# Shaping a minibinder for a Streptomyces MCpol domain

The target is an MCpol domain-containing protein from Streptomyces, possibly just one domain of it. Its binding site combines a helical face, rich in methionine and arginine, with an exposed strand edge.

Target sequence: MPFAIIDGDDIGNKVESFILANDVANFIESSRRINFELEGLATRMKELPGVSLVHAGGDSLLIEMEDEAVGLVVEVVNMEQKPGSLTFSAGIGSTLRRSFMALRMAKSSGKCRVVRFEEERE

Starting minibinder, 92 residues: SLKDYEILAKAVDTGLGPEAQQKLYNLILKALRSNRFIVYGDKTEEEVAKAFLAYLVQSFIEINENKNKDPEKSSKIREIVLSILEILEGLD

Here is the predicted structure of the unmutated complex.
């Protein structure tokens, strides 16, 4: 059963700018919006057949899915990629380490995308 | 291979010279071209490999720059890089 690690893009940078400006109100509002978008994404993932939510953190989700559900998960992540809002990168693999490496590749290749690490055949 | 892993892992401490960078690039590109990694997007395999190599090169630099200033940060980046090298070499 593959895993997906789904991570919000540039969350630290967005929040940090409000901290440096001593802007408590926008820090709070930004944090609430990030949580709201992650909760919405988690809800959409749980609705997919063959997908289980393993963990939801402050800026990321860990899901487990059947092989047949990988395409649906990719579609849901891509639907959340709206210009001017929070975007997500995801790494998919058969282990957490592989999913993490795939996530690093997604982040380094421009963010806002999914990378899947496949096992070598045979 | 274990031998290739050991060469690249040693480069974490000694610096990623041109030969090691080329080896690492070829390893990443081979993984992409053999569909060990599927990138859902419009970037070419070469563009993805160059970007991932640049990330790893920067990680090597950060390991060394933080050795004295923030040893815990340096050590964590080192663990991540070595884990990535293991996966790329099929040692996981």
């Amino acid at each position: 059963m593959p895993f997906a690690i789904i991570d919000g893009d540039d969350i630290g940078n967005k929040v940090e700018s409000f901290i440096l400006a001593n802007d408590v109100a926008n820090f709070i509002e930004s944090s609430r919006r990030i949580n709201f978008e992650l909760e919405g994404l988690a809800t959409r993932m749980k609705e997919l057949p063959g997908v289980s939510l393993v963990h939801a953190g402050g800026d990321s989700l860990l899901i487990e899915m059947e092989d047949e559900a990988v395409g649906l998960v990719v579609e849901v992540v891509n639907m959340e990629q709206k210009p001017g809002s929070l975007t997500f990168s995801a790494g998919i693999g058969s282990t957490l380490r592989r999913s993490f490496m795939a996530l690093r590749m997604a982040k380094s290749s421009g963010k806002c995308r999914v990378v899947r690490f496949e096992e070598e055949r045979e | 291979s274990l031998k290739d892993y050991e060469i690249l892992a040693k480069a974490v401490d000694t610096g990623l010279g041109p030969e090691a960078q080329q080896k690492l690039y070829n390893l990443i590109l081979k993984a992409l071209r053999s569909n060990r990694f599927i990138v859902y997007g419009d970037k070419t395999e070469e563009e993805v490999a160059k970007a991932f190599l640049a990330y790893l090169v920067q990680s090597f630099i950060e390991i060394n720059e933080n050795k004295n200033k923030d040893p815990e940060k340096s050590s964590k980046i080192r663990e991540i890089v070595l884990s990535i090298l293991e996966i790329l070499e099929g040692l996981d």

Binder residues 36 to 40 run along the target's strand, making backbone hydrogen bonds with its Val114, Arg116 and Glu118. Binder helices 3 and 4 cover the target's helical face, from Arg97 to Ser109.

All structures and effects on binding here come from a prediction model, so they are plausible guesses rather than measurements. Each mutant changes binder residues in the current lead, initially the starting design, and is compared with that lead.

## The paired strand and helix 4

Q: Binder Arg36 rests against target Phe117 and forms a salt bridge with Glu120, while binder Leu88 touches target Met101. What does Arg36→Leu/Leu88→Val do?

A: Predicted binding is far weaker, and no reliable complex emerges. Losing the charge pair or shortening a hydrophobic contact could be responsible, but the two cannot be separated.

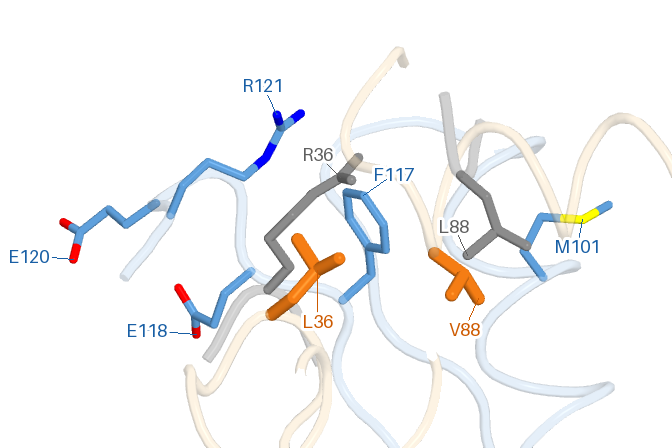
Arg36→Leu/Leu88→Val near target Met101, Phe117 and Glu120, with old side chains gray, new ones orange and target residues blue. Each close-up shows one of several predicted models, with close polar atoms joined by dashes; only those that persist from model to model count as bonds in the text.

Q: On binder helix 4, Ser83 grazes target Arg97 and Glu86 forms a salt bridge with it. How does Ser83→Arg/Glu86→Phe fare?

A: It ranks worse. Phe86 finds no lasting contact, and Arg83 puts a positive charge beside target Arg97, probably replacing attraction with repulsion.

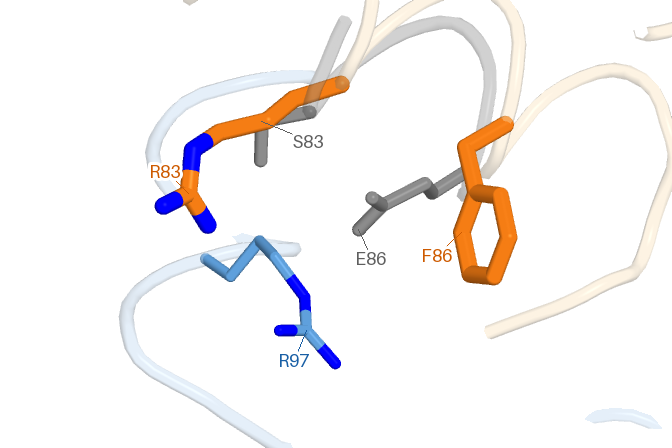
Ser83→Arg/Glu86→Phe beside target Arg97.

Q: Binder Val39 lies against target Val115, whereas Gln21 and Glu89 have no stable target partner. What follows from Gln21→Ser/Val39→Asn/Glu89→Phe?

A: Computed binding goes down sharply, leaving the binder's placement uncertain. Only Val39→Asn alters a direct contact, but the other changes could affect the binder's own fold.

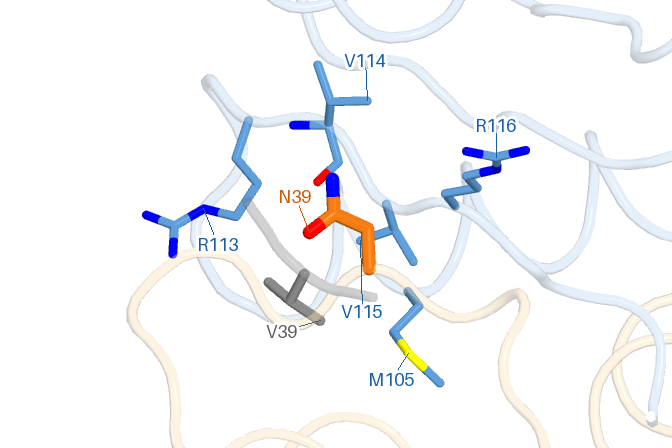
Val39→Asn, overlaid on the earlier pose, near target Met105 and Arg113 to Arg116.

Q: Gln21→Ala/Arg36→Asn changes a position outside the interface and removes the arginine paired with target Glu120. What happens?

A: The mutant ranks about the same and is not kept. Asn36 retains the backbone hydrogen bond to target Glu118, suggesting that the salt bridge is dispensable. Elsewhere, binder Ser83 gains a hydrogen bond to target Arg97, and binder Tyr55 leaves target Ser108.

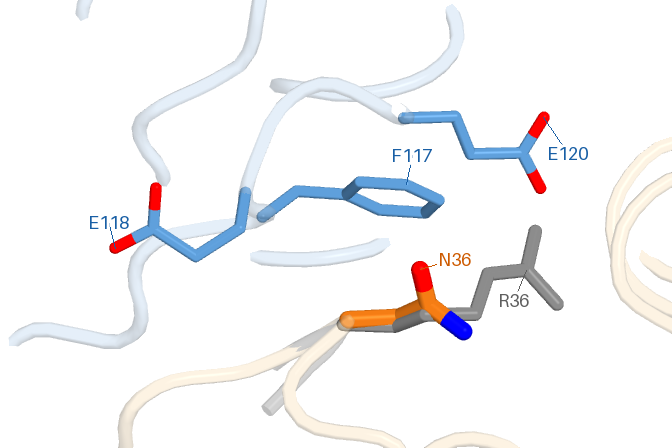
Arg36→Asn with target Phe117, Glu118 and Glu120.

Q: Binder Ile87 touches target Arg97, Met101 and Phe117, with Leu88 sharing that methionine and Arg36 facing target Glu120. What about Arg36→Glu/Ile87→Met/Leu88→Lys?

A: This is computed to be very unfavorable, with no dependable binding geometry. A negative charge near the target's glutamates and a lysine in a hydrophobic contact are both plausible causes.

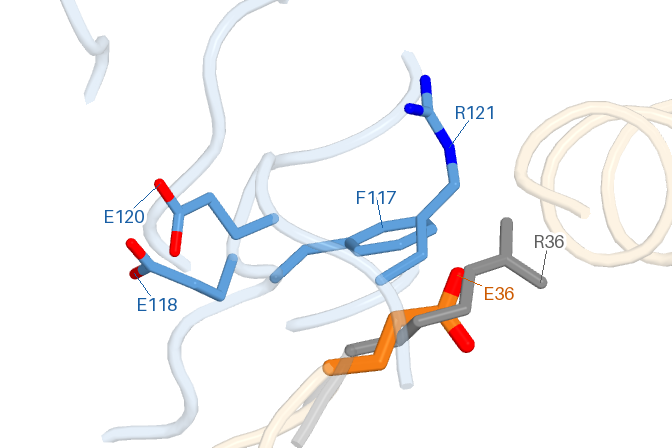
Arg36→Glu near target Phe117, Glu118, Glu120 and Arg121.

Q: Binder Ile38 pairs its backbone with target Arg116 and leans on Glu118, while binder Asp92 forms a salt bridge with target Arg98. Where does Ile38→Glu/Asp92→Leu rank?

A: It ranks worse. Glu38 keeps the backbone bond but sits near target Glu118, which likely repels it. Leu92 has no regular partner, and binder Lys43 and Tyr55 lose contacts too.

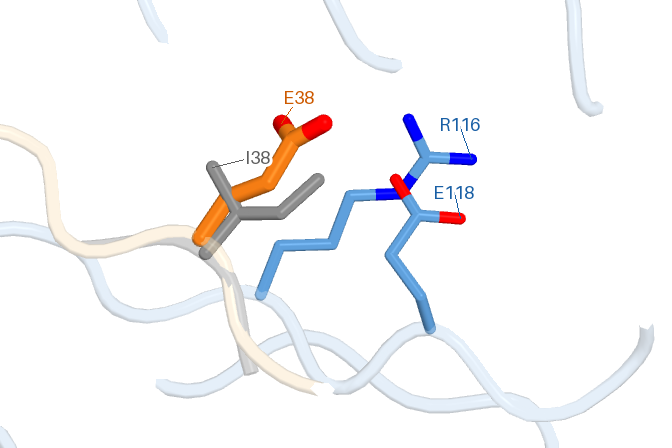
Ile38→Glu with target Arg116 and Glu118.

## The strand and its neighboring helices

Q: Binder Ile28 brushes target Met105, Arg36 meets target Phe117 and Glu120, and Ala51 just reaches target Ser108 and Ser109. What does Ile28→Gln/Arg36→Phe/Ala51→Ser do?

A: Predicted binding is much weaker, and the binder cannot be placed reliably. Polar replacements in two helices might disturb its packing, though the phenylalanine could also contribute.

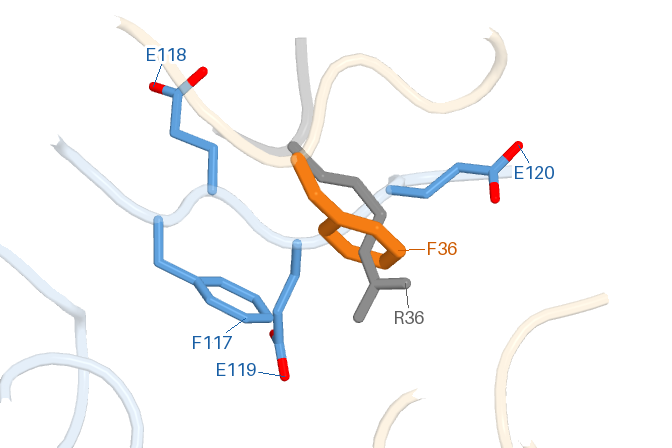
Arg36→Phe beside target Phe117 to Glu120.

Q: Binder Phe52 nestles among target Met101, Arg104 and Met105, and binder Ile38 lies by target Arg116 and Glu118. How does Ile38→Gln/Phe52→Ile compare?

A: It ranks far worse, without a trustworthy pose. Isoleucine may fail to fill the aromatic ring's space, although the glutamine's share is unknown.

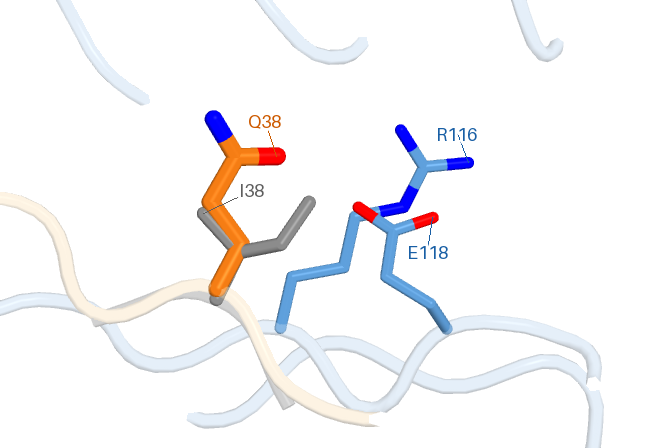
Ile38→Gln near target Arg116 and Glu118.

Q: Binder Phe37 contacts target Met101, Met105, Val115 and Phe117. Binder Leu32 skims target Met105, and Asp92 pairs with target Arg98. What comes of Leu32→Val/Phe37→Trp/Asp92→Leu?

A: Computed binding goes down steeply, and no clear arrangement is predicted. Among the possible causes, tryptophan may be too bulky for such an enclosed position.

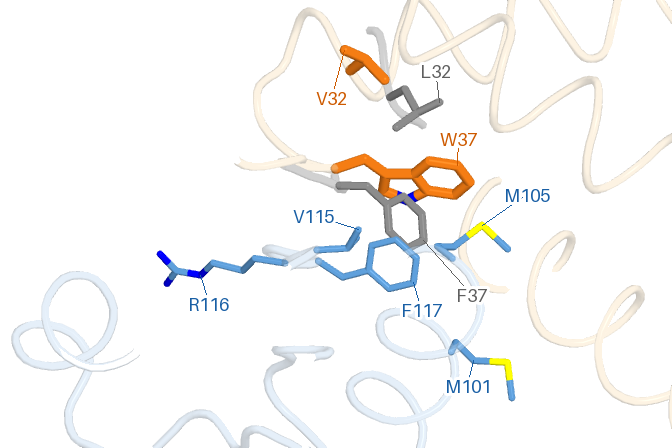
Phe37→Trp and Leu32→Val with target Met101, Met105, Val115 and Phe117.

Q: Binder Leu27 has no stable target contact, while the Arg36 and Ile38 side chains lie against target Glu120 and Glu118, respectively. What about Leu27→Ile/Arg36→Asn/Ile38→Thr?

A: Predicted binding is far stronger, and this mutant becomes the current lead. Both strand positions keep their backbone bonds, and Asn36 adds a hydrogen bond to the backbone of target Glu119. Ile27 stays off the target. Binder Leu32 settles onto target Met105, while binder Phe37, Val39 and Tyr55 give up some packing.

Small polar residues probably suit this acidic edge, and threonine also favors strand geometry. An earlier mutant containing Asn36 was neutral, which points toward Thr38, Ile27 or the combination.

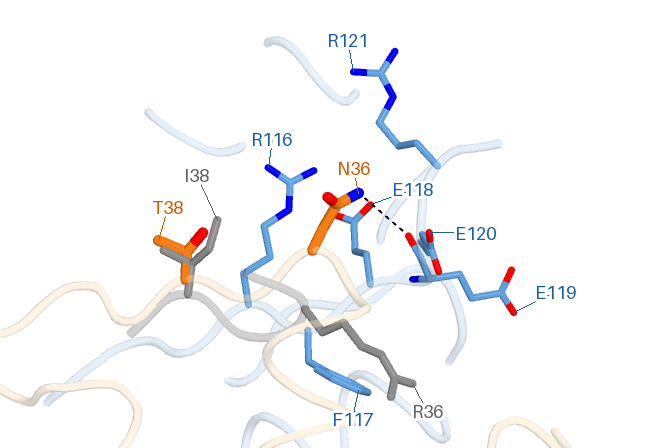
Arg36→Asn/Ile38→Thr along target Arg116 to Arg121.

## The strand's end and the methionine patch

Q: In the current lead, Asn36 bonds to target Glu118 and Glu119, Val39 only grazes target Val114, and Gly15 is outside the interface. What does Gly15→Lys/Asn36→Thr/Val39→Asn do?

A: It ranks far worse. Thr36 keeps the backbone pairing and touches target Phe117, but lacks the Glu119 bond. Asn39 hydrogen-bonds to target Arg113 and Val114, while binder Lys43, Ser83 and Ile87 lose contacts. The new interactions apparently do not make up for the losses.

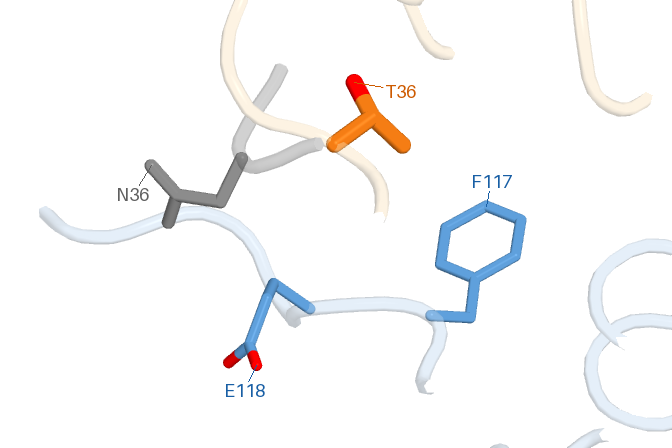
Asn36→Thr near target Phe117 and Glu118, with the old binder overlaid on the new pose.

Q: Binder Ile80 sits against target Phe100, and Val39 lightly meets target Val114. How does Val39→Asn/Ile80→Met fare?

A: The pair is computed to be strongly unfavorable. Met80 still touches target Phe100, and Asn39 bonds to the backbone of target Val114. However, binder Tyr40 loses its own backbone bond there, and binder Asp42 and Lys43 let go of target Arg113. In this mutant, asparagine may compete with the loop that follows it.

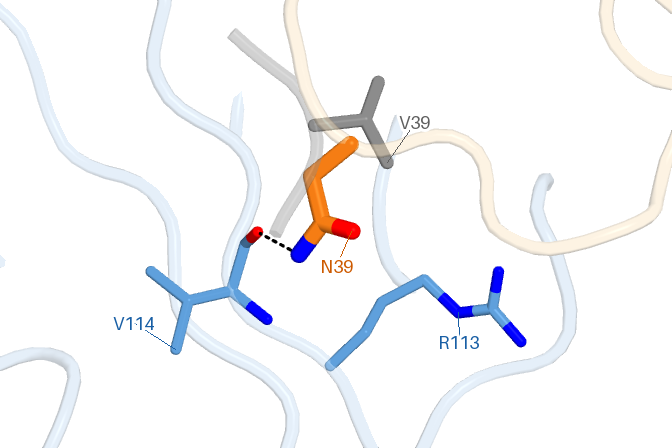
Val39→Asn beside target Arg113 and Val114.

Q: Binder Tyr40 covers target Val74 and Val114, while binder Phe52 meets target Met101, Arg104 and Met105. What happens with Tyr40→Leu/Phe52→Tyr?

A: Computed binding goes far down, and the complex is no longer well defined. Leucine may cover the valines less well, or the added hydroxyl may fit poorly among the methionines.

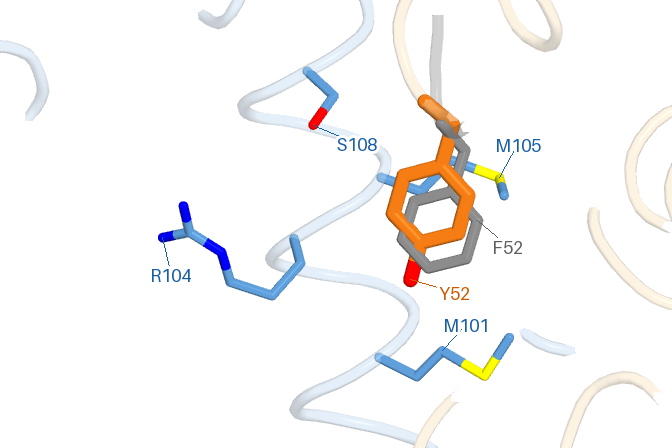
Phe52→Tyr with target Met101, Arg104, Met105 and Ser108.

Q: Binder Phe52 and Ile84 both touch target Met101, and binder Glu86 pairs with target Arg97. Where does Phe52→Val/Ile84→Met/Glu86→Trp rank?

A: It ranks far worse. Val52 contacts target Ser108 and Ser109 instead of the methionines, Met84 moves to target Arg104, and Trp86 scarcely reaches target Arg97. Lost methionine packing and lost salt bridges, including binder Asp42 to target Arg113, probably share the blame.

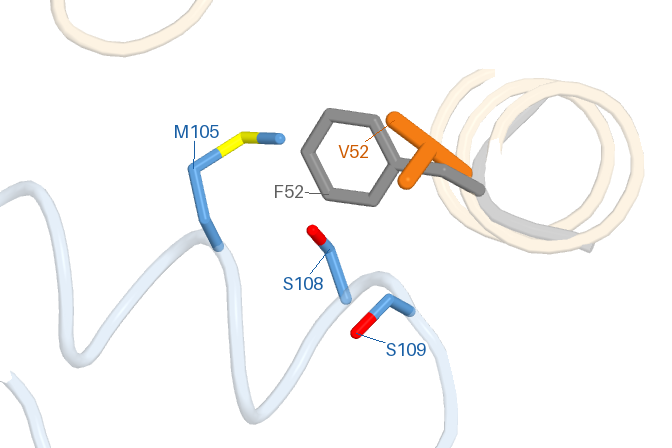
Phe52→Val near target Met105, Ser108 and Ser109, with the old binder overlaid on the new pose.

## The periphery, strand and helical face

Q: Neither Gly15 nor Pro18 of the binder consistently touches the target. What does Gly15→Lys/Pro18→Ser do?

A: Predicted binding is essentially unchanged, so the current lead stays. Both new residues remain outside the interface. Contacts shift elsewhere, including loss of the salt bridge from binder Asp92 to target Arg98, which suggests that this pair is not essential.

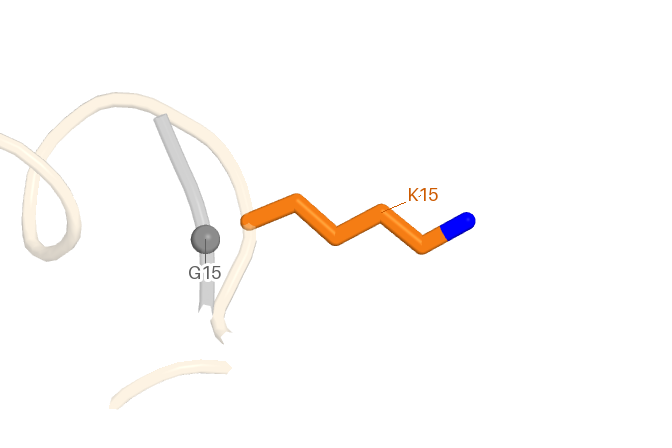
Gly15→Lys, with no target residue close enough to be drawn.

Q: Binder Thr38 pairs its backbone with target Arg116, while Gly15 and Gln21 lack target partners. How does Gly15→Lys/Gln21→Ser/Thr38→Val compare?

A: Predicted binding is much weaker. Val38 keeps the backbone bond, and Lys15 and Ser21 stay off the target, but salt bridges to target Arg113 and Arg98 disappear. Valine resembles threonine without its hydroxyl, so that group may matter, though an indirect effect of Ser21 cannot be excluded.

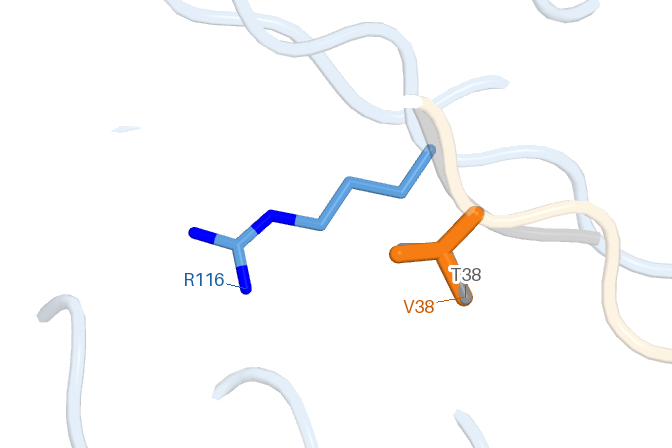
Thr38→Val beside target Arg116.

Q: Binder Ile84 rests on target Met101, and Val39 brushes target Val114. What follows from Val39→Asn/Ile84→Asp?

A: Computed binding goes up, making this the current lead. Asp84 still touches target Met101 and adds a salt bridge to target Arg104, which also gains a hydrogen bond with binder Tyr55. Asn39 only skims the target's strand, and binder Lys43 leaves target Arg113.

The new charge pair is the likelier cause, since every earlier mutant with Asn39 ranks far worse. Neither change is tested alone, however.

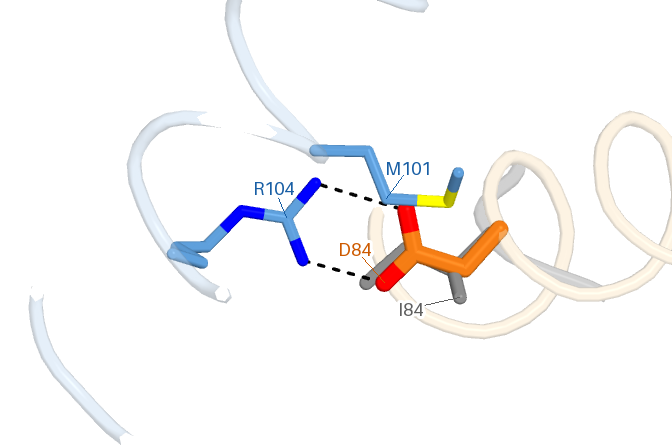
Ile84→Asp with target Met101 and Arg104.

Q: Binder Ala31 touches target Phe117, Gly41 grazes target Arg113 and Val114, and Phe52 lies among target Met101, Arg104 and Met105. What about Ala31→Leu/Gly41→Ala/Phe52→Val?

A: The mutant ranks far worse and yields no reliable pose. Removing the ring may leave a cavity, while enlarging the two small residues could crowd the interface or strain the loop.

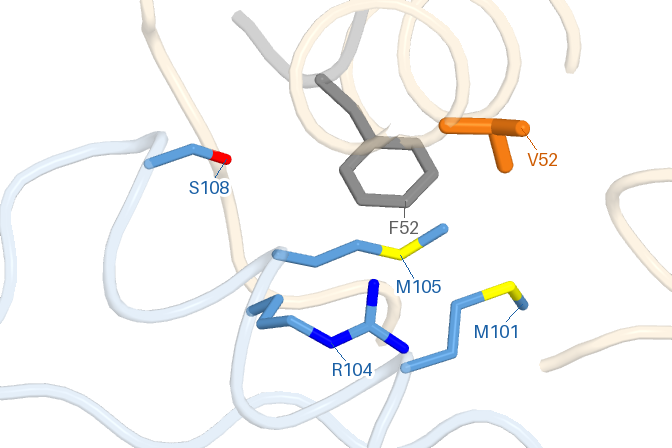
Phe52→Val, overlaid on the earlier pose, near target Met101, Arg104, Met105 and Ser108.

## The whole interface

The best design carries Leu27→Ile/Arg36→Asn/Ile38→Thr/Val39→Asn/Ile84→Asp. It ranks far better than the start, and its interface is predicted with confidence.

Final sequence: SLKDYEILAKAVDTGLGPEAQQKLYNIILKALRSNNFTNYGDKTEEEVAKAFLAYLVQSFIEINENKNKDPEKSSKIREIVLSDLEILEGLD

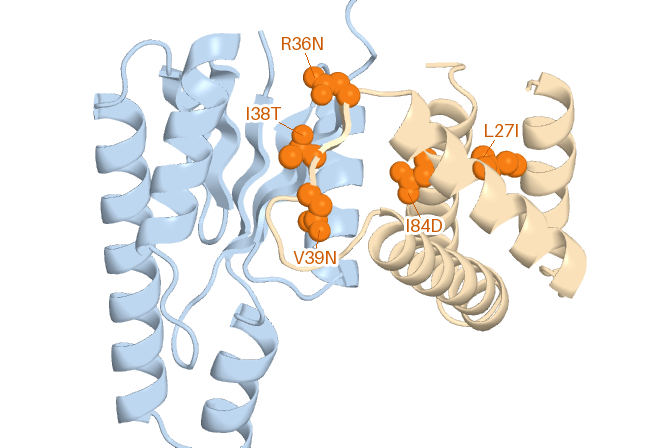
The final complex, with the target pale blue, the binder pale orange and side chains that differ from the start as orange spheres.

Along the strand, the predictions favor backbone pairing from binder positions 36, 38 and 40 to target Glu118, Arg116 and Val114. Small, neutral polar side chains, Asn36 and Thr38, appear to suit the acidic end.

They also favor keeping the binder's aromatic contacts: Phe37 on target Val115 and Phe117, Tyr40 on target Val74 and Val114, and Phe52 on target Met101 and Met105. Binder Ile80, Ile87 and Leu88 extend this hydrophobic surface. Around it, acidic side chains meet the target's arginines: binder Asp42 with Arg113, Asp84 with Arg104 and Glu86 with Arg97.

Because every mutant combines changes, these preferences remain inferences. The predictions argue against positive charge beside target Arg97, negative charge beside target Glu118, extra bulk at binder position 37 and lysine at 88. Most consistently, they favor leaving binder Phe52 in place, since every mutant that replaces it ranks far worse.